Scientist: The target is an MD-2-related lipid-recognition domain-containing protein from Microctonus, or possibly one domain of it: MSAKVFFILIFCVVTTLQYTPFTACKSGSTPFELRLEGCTKSPCILASGKDVEAECDFAVVADTKDLKPVVLIQLFDESINYPLPEPDACTSLIDNDCPLDEGESVTYTLKMPIPDLSMQLTLHFQFSLMDSKNNTHVCFEFDAKIDN

The starting design is a 78-residue minibinder: NDKELTEEELEEVKKMIEEMKELIEKMKEQGMGLEELIKKAEKTIEKVEENFPNVKQKEVQILVLLFAILKQQYKRNQ

Predicted structure:
Amino acid sequence: MSAKVFFILIFCVVTTLQYTPFTACKSGSTPFELRLEGCTKSPCILASGKDVEAECDFAVVADTKDLKPVVLIQLFDESINYPLPEPDACTSLIDNDCPLDEGESVTYTLKMPIPDLSMQLTLHFQFSLMDSKNNTHVCFEFDAKIDN
Amino acid sequence: NDKELTEEELEEVKKMIEEMKELIEKMKEQGMGLEELIKKAEKTIEKVEENFPNVKQKEVQILVLLFAILKQQYKRNQ
Repeated sequence: MSAKVFFILIFCVVTTLQYTPFTACKSGSTPFELRLEGCTKSPCILASGKDVEAECDFAVVADTKDLKPVVLIQLFDESINYPLPEPDACTSLIDNDCPLDEGESVTYTLKMPIPDLSMQLTLHFQFSLMDSKNNTHVCFEFDAKIDN
Repeated sequence: NDKELTEEELEEVKKMIEEMKELIEKMKEQGMGLEELIKKAEKTIEKVEENFPNVKQKEVQILVLLFAILKQQYKRNQ
């Protein structure tokens, strides 16, 4: 085996992809891929009071001029709406702008502050991107253990 | 300090949970009352932590989560 072939094989192994496991919501399309920073297995380990960053690849399900993130944090029987600092998801797309066409492949960049908890909790997150016509373009769920 | 909350304390925590959930849902529409609710929540949590530092009841965990969310949103709107 030549040195060039050996070098190529080593380089390919070093570029392994890291994906975040997620579960489907009851309704809405699932993403093609989720990449939450530092999370390759469930539950994700997130730092209390720090921002988490993620990328979400999805296909647009209907023509839309707008897009908003909806985050629900769930603990036991409680489901709490968790407003993000940037409510306009159109400003957080990679190489795309609204309006979006049905069938377009899009990547949304999530930046989400984690609540500064006084104790360790395991939380269930539901994230979705919705438009003003109530179409759910993507929805996914994941568990996170919040470390202090 | 593994004592459970009294029925009166538990009912107070449940009422505060409901108030915090409503306030989180209406944050963009109402600013009044948030500071007073935060002060009440701080006092209640302080009392719980002082008397029951290892309490693992689900209501306390929910209160801690809601309080953290509310404080963060309040600071964001400052």

Where do they meet?

Colleague: Mainly along the binder's third helix. It faces a largely hydrophobic target surface, including strand residues I73, L75 and I80 and loop residues F76, Y82, P83, P115 and M119, with acidic D77 and E78 alongside. All structures and binding outcomes here are computed, not measured.

Scientist: The starting design is our first template. Its K58 touches target F76 and forms a salt bridge with D77, while its A68 meets target P115 and L117. Describe the change in predicted affinity from K58F+A68L.

Colleague: Predicted affinity falls. This candidate has no reliably modelled pose, so contacts can't explain the loss or single out either replacement.

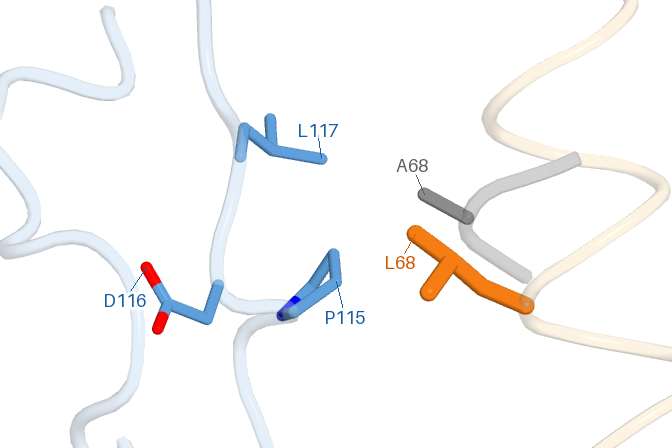
A68L near target P115, D116 and L117, with the old side chain gray, the new one orange and target residues blue. Throughout, dashed lines are the polar contacts of just the one model drawn; the text counts only contacts that most of the models share.

Scientist: Binder R76 hydrogen-bonds to the target's P83 backbone and touches P85. Is binding better after K58R+R76F, or not?

Colleague: Better, yes, in the prediction, and this becomes the template. Binder R58 keeps lysine's contacts, while the new phenylalanine gives up the hydrogen bond and lies against target L84 and P85. A ring plausibly suits that nonpolar loop, though neither replacement can take sole credit.

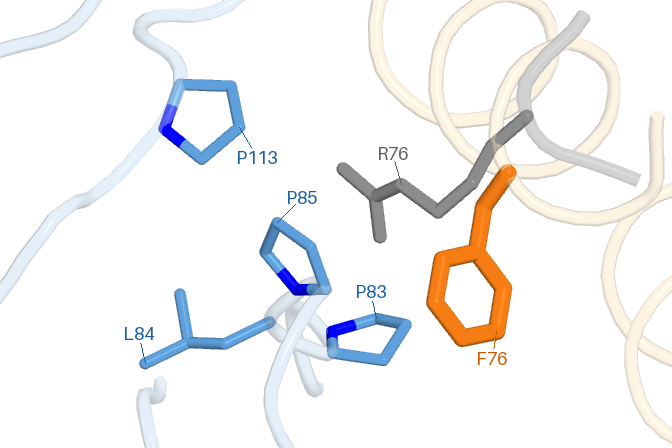
R76F beside target P83, L84, P85 and P113.

Scientist: Binder I62 rests against target F76 and E78. Does I62H leave binding intact?

Colleague: No, it impairs predicted binding. Histidine keeps target E78 but loses F76, suggesting that its polar ring fits this spot less well than isoleucine's branched hydrocarbon.

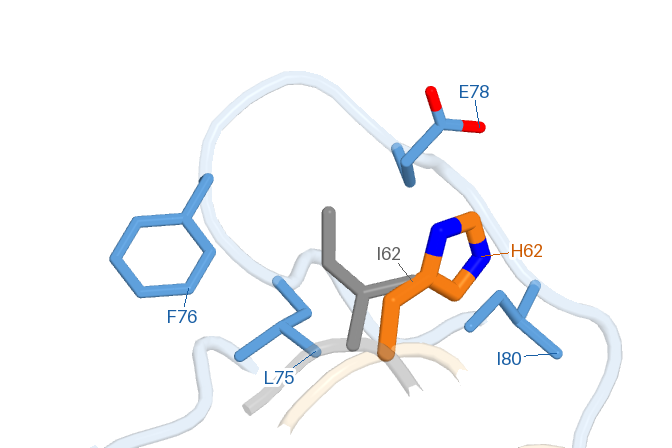
I62H with target L75, F76, E78 and I80.

Scientist: Binder V64 touches target L117 and M119, and binder I69 touches target I80 and Y82. How does predicted affinity change with V64L+I69F?

Colleague: It falls sharply. The leucine loses target L117, while the phenylalanine adds P83. Nearby, binder L65 loses target I73. The extra bulk may disturb how the helix sits, but either replacement could be responsible.

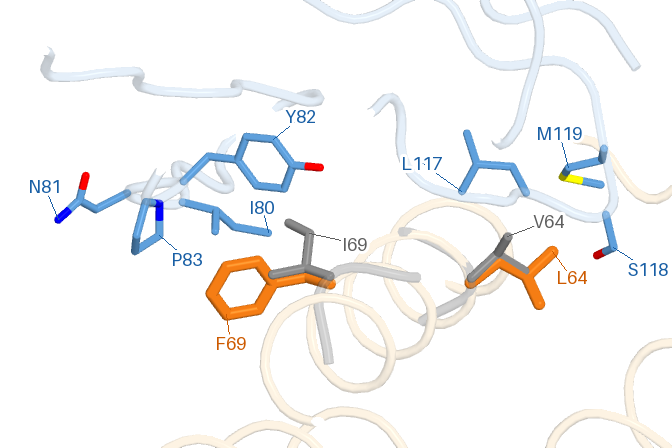
V64L+I69F among target I80, N81, Y82, P83, L117, S118 and M119.

Scientist: Binder Q72 lies against target Y82 and P113. Is binding better after Q72L?

Colleague: Yes, predicted binding improves, and the template takes Q72L. Leucine keeps both partners and adds target P83 and P115, while binder I69 now reaches target I73 and P83. A patch of tyrosine and prolines probably welcomes a hydrocarbon more than an amide, which is costly to strip of water.

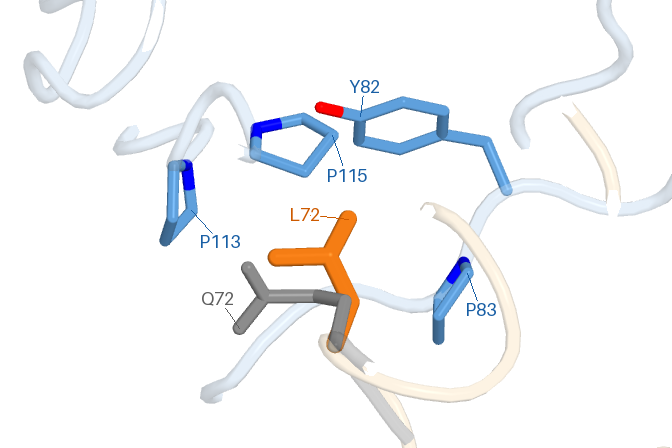
Q72L with target Y82, P83, P113 and P115.

Scientist: K56, in a binder loop, has no lasting contact with the target. Does K56R leave binding intact?

Colleague: Yes, predicted binding is essentially untouched, so the template keeps lysine. Arginine hydrogen-bonds to the target's Q120 backbone, perhaps gaining little over bonding to water.

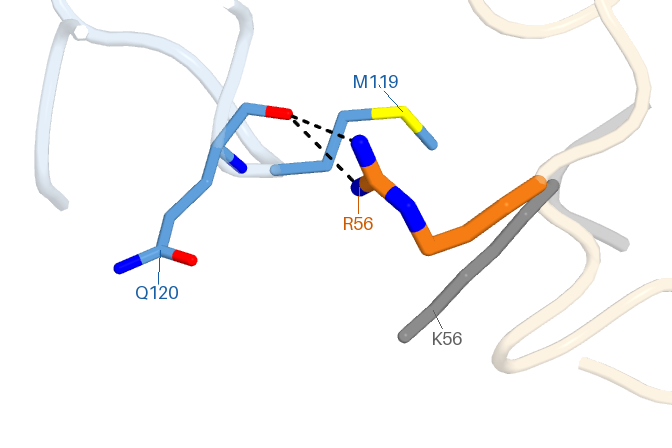
K56R near target M119 and Q120.

Scientist: Binder L72 sits among target Y82, P83, P113 and P115. Describe the change with L72F.

Colleague: Predicted affinity falls steeply. The ring keeps target Y82 and P113 and reaches P85, but loses P83 and P115. Binder L65 and I69 also lose contacts. Both side chains are hydrophobic, so size or shape is the likely problem.

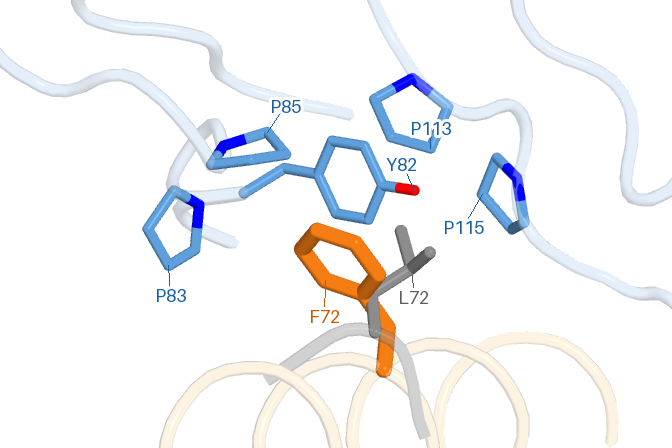
L72F among target Y82, P83, P85, P113 and P115.

Scientist: I62L+L72E replaces that same leucine, along with the isoleucine touching target F76 and E78. Is binding better, or not?

Colleague: Not. It's predicted to be far worse. Binder L62 loses target F76, and binder E72 loses target P83 and P115. Placing a charge in that nonpolar patch is probably costly, although I62L may contribute too.

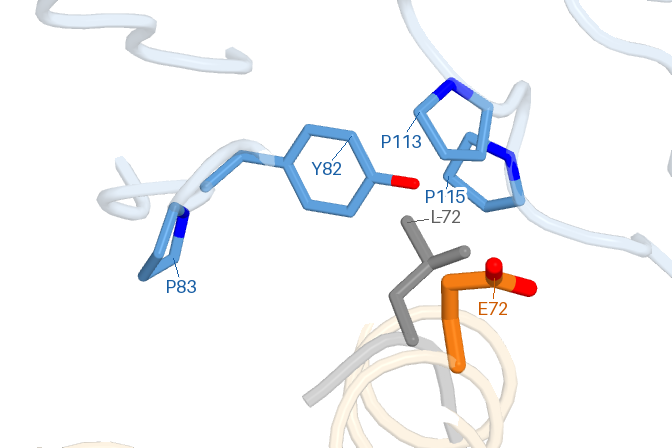
L72E beside target Y82, P83, P113 and P115.

Scientist: Binder R58 touches target F76 and pairs with D77. Does binding stay intact with R58E?

Colleague: No, modelled binding weakens. Glutamate still touches target F76, but the salt bridge is gone. It probably also repels the target's acidic D77.

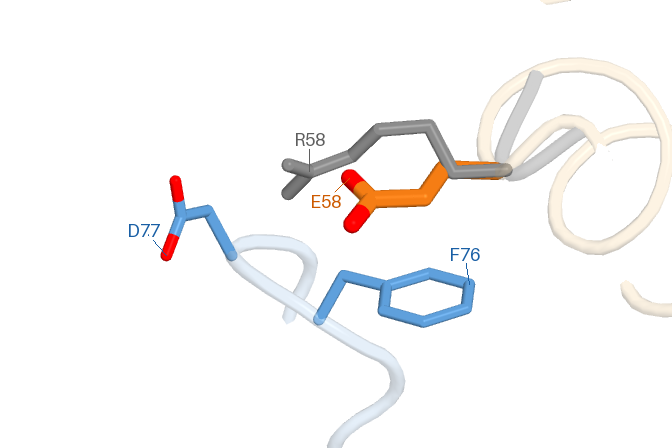
R58E with target F76 and D77.

Scientist: Binder Q61 contacts target F76, M119 and L121, while binder Q73 only grazes target P83. What happens to predicted affinity with Q61F+Q73M?

Colleague: It drops a long way. Phenylalanine keeps the same partners and methionine settles against target P83, yet binder L65, I69 and L72 lose target L121, I73 and P83, respectively. The pair may shift the helix away from its central packing; their separate effects are unknown.

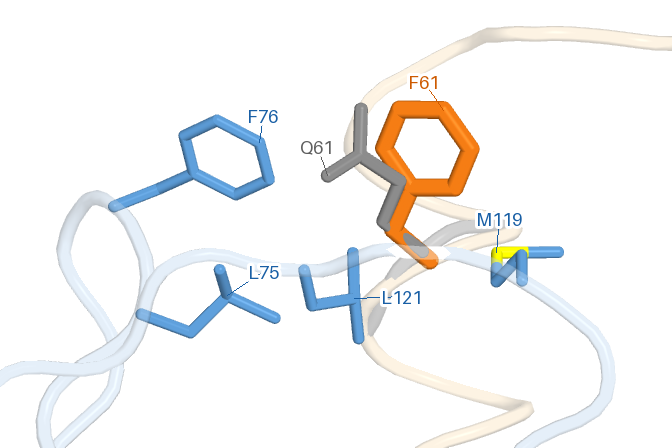
Q61F near target L75, F76, M119 and L121.

Scientist: The binder's own F76 now lies against target P83, L84, P85 and P113. Is binding better after F76Y?

Colleague: Not better; about the same in the prediction, so phenylalanine stays. Tyrosine keeps those partners and adds a hydrogen bond to the target's P83 backbone. The ring they share seems to matter more than that bond.

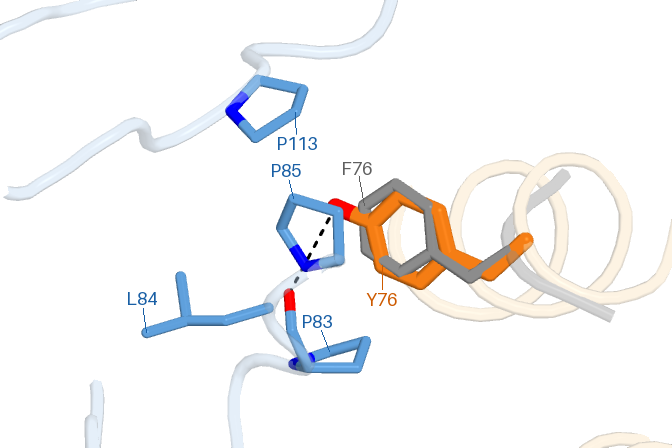
F76Y with target P83, L84, P85 and P113.

Scientist: Binder I69 contacts target I73, I80, Y82 and P83, and binder I62 still meets target F76 and E78. Does I62M+I69V leave binding intact?

Colleague: No, it severely impairs predicted binding. Methionine trades target F76 for L75, and valine retains only I80. Lost packing is a likely cause, but this candidate can't apportion it.

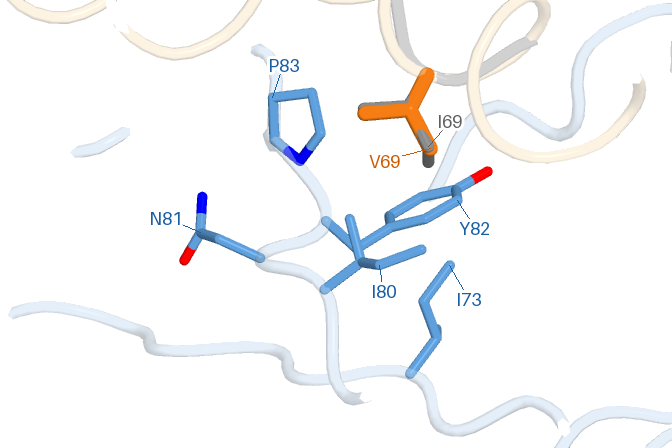
I69V among target I73, I80, N81, Y82 and P83.

Scientist: Back to binder Q73, which just brushes target P83. Describe the change with Q73Y.

Colleague: Predicted affinity holds steady, and the template is unchanged. Tyrosine makes fuller contact with target P83, but this position may be too peripheral for that to count.

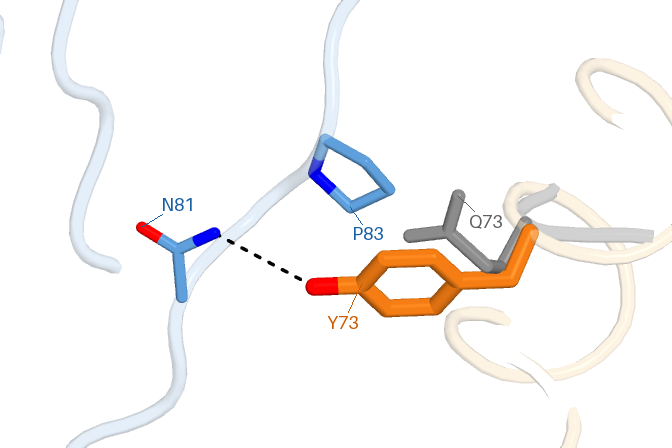
Q73Y beside target N81 and P83.

Scientist: Binder L66 leans on target I80. Is binding better after L66M, or not?

Colleague: Better, yes, as computed, and this is the new template. Methionine still touches target I80. Binder K40 gains a hydrogen bond to the target's S79 backbone, and binder V64 reaches target L117. Meanwhile, binder K21 and R58 lose their salt bridges, and K71 loses a hydrogen bond. The flexible side chain may let the binder settle differently, but these mixed changes don't clearly explain the gain.

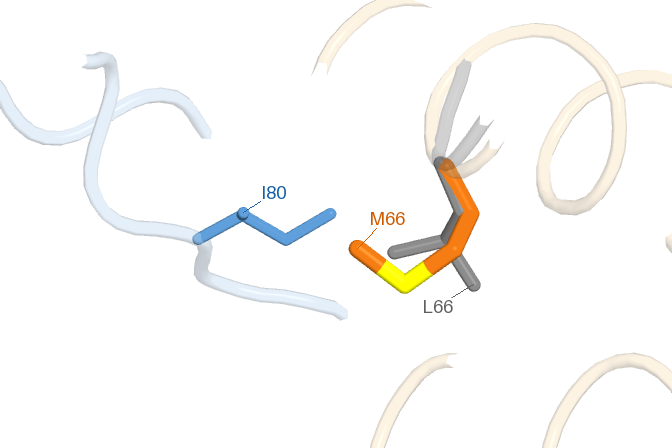
L66M next to target I80.

Scientist: K15, in the binder's first helix, has no persistent target partner, while binder I69 still meets target I73, I80, Y82 and P83. Does K15E+I69V leave binding intact?

Colleague: No, predicted binding is much weaker. The glutamate finds no lasting partner either, and valine loses target I73 and Y82. That points toward I69V, though this pair alone can't exclude a charge effect.

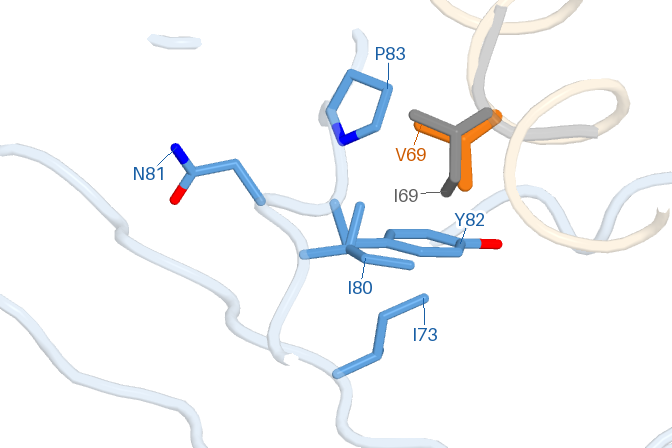
I69V with target I73, I80, N81, Y82 and P83.

Scientist: And from the same template, with those same isoleucine contacts, how does I69V alone change predicted affinity?

Colleague: It falls sharply. Valine again keeps target I80 and P83 but loses I73 and Y82, so this replacement is enough for a large predicted loss. One carbon shorter, it apparently can't span the patch.

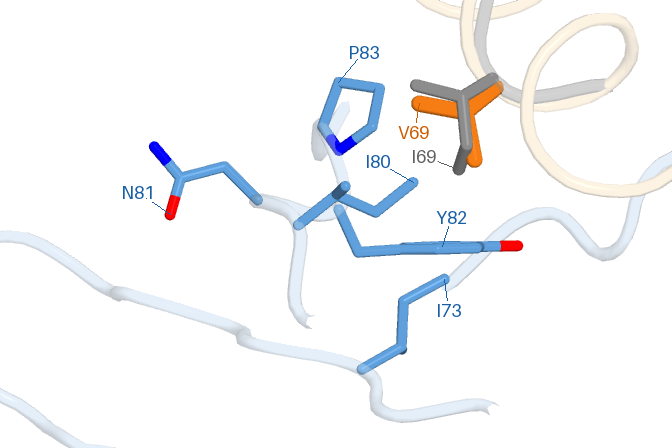
I69V near target I73, I80, N81, Y82 and P83.

Scientist: Which candidate is best overall?

Colleague: The one carrying K58R+L66M+Q72L+R76F. It is predicted to bind far better than the start, with a confidently modelled interface: NDKELTEEELEEVKKMIEEMKELIEKMKEQGMGLEELIKKAEKTIEKVEENFPNVKQREVQILVLMFAILKLQYKFNQ

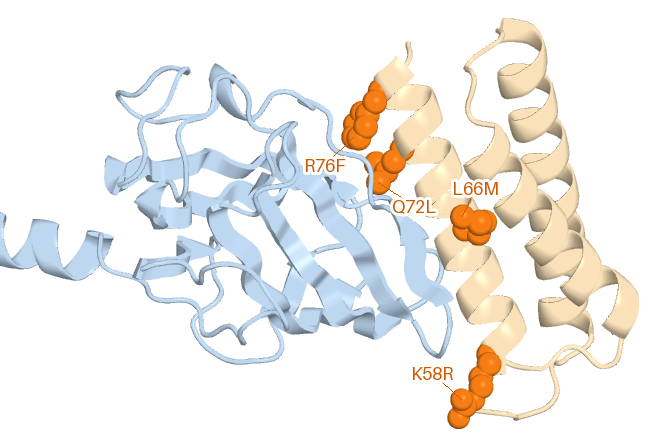
The final complex, with the target pale blue, the binder pale orange and side chains that differ from the start as orange spheres.

Scientist: So what does this target want from a binder?

Colleague: The predictions favor a helix with closely fitted hydrophobic side chains. That means isoleucine at binder 69, spanning target I73, I80, Y82 and P83; leucine at 72, among the target's Y82 and prolines; and methionine at 66, over target I80. At binder 76, phenylalanine and tyrosine serve about equally against the target's P83 to P85 stretch. Isoleucine at binder 62 and a positive side chain at 58 are favored too, although the final model lacks the salt bridge to target D77. Binder Q61, V64, L65 and A68 also carry the interface, but no single replacement tests their preferences.

Scientist: And what should a design avoid?

Colleague: The predictions disfavor shortening binder 69 to valine, enlarging 72 to phenylalanine, and putting histidine at 62 or glutamate at 58. Glutamate at 72 and extra bulk at 61, 64, 68 or 69 are suspect, on the evidence of paired replacements only. Added hydrogen bonds at 56 and 76 bring no clear predicted gain, so the fit of the nonpolar face appears to come first.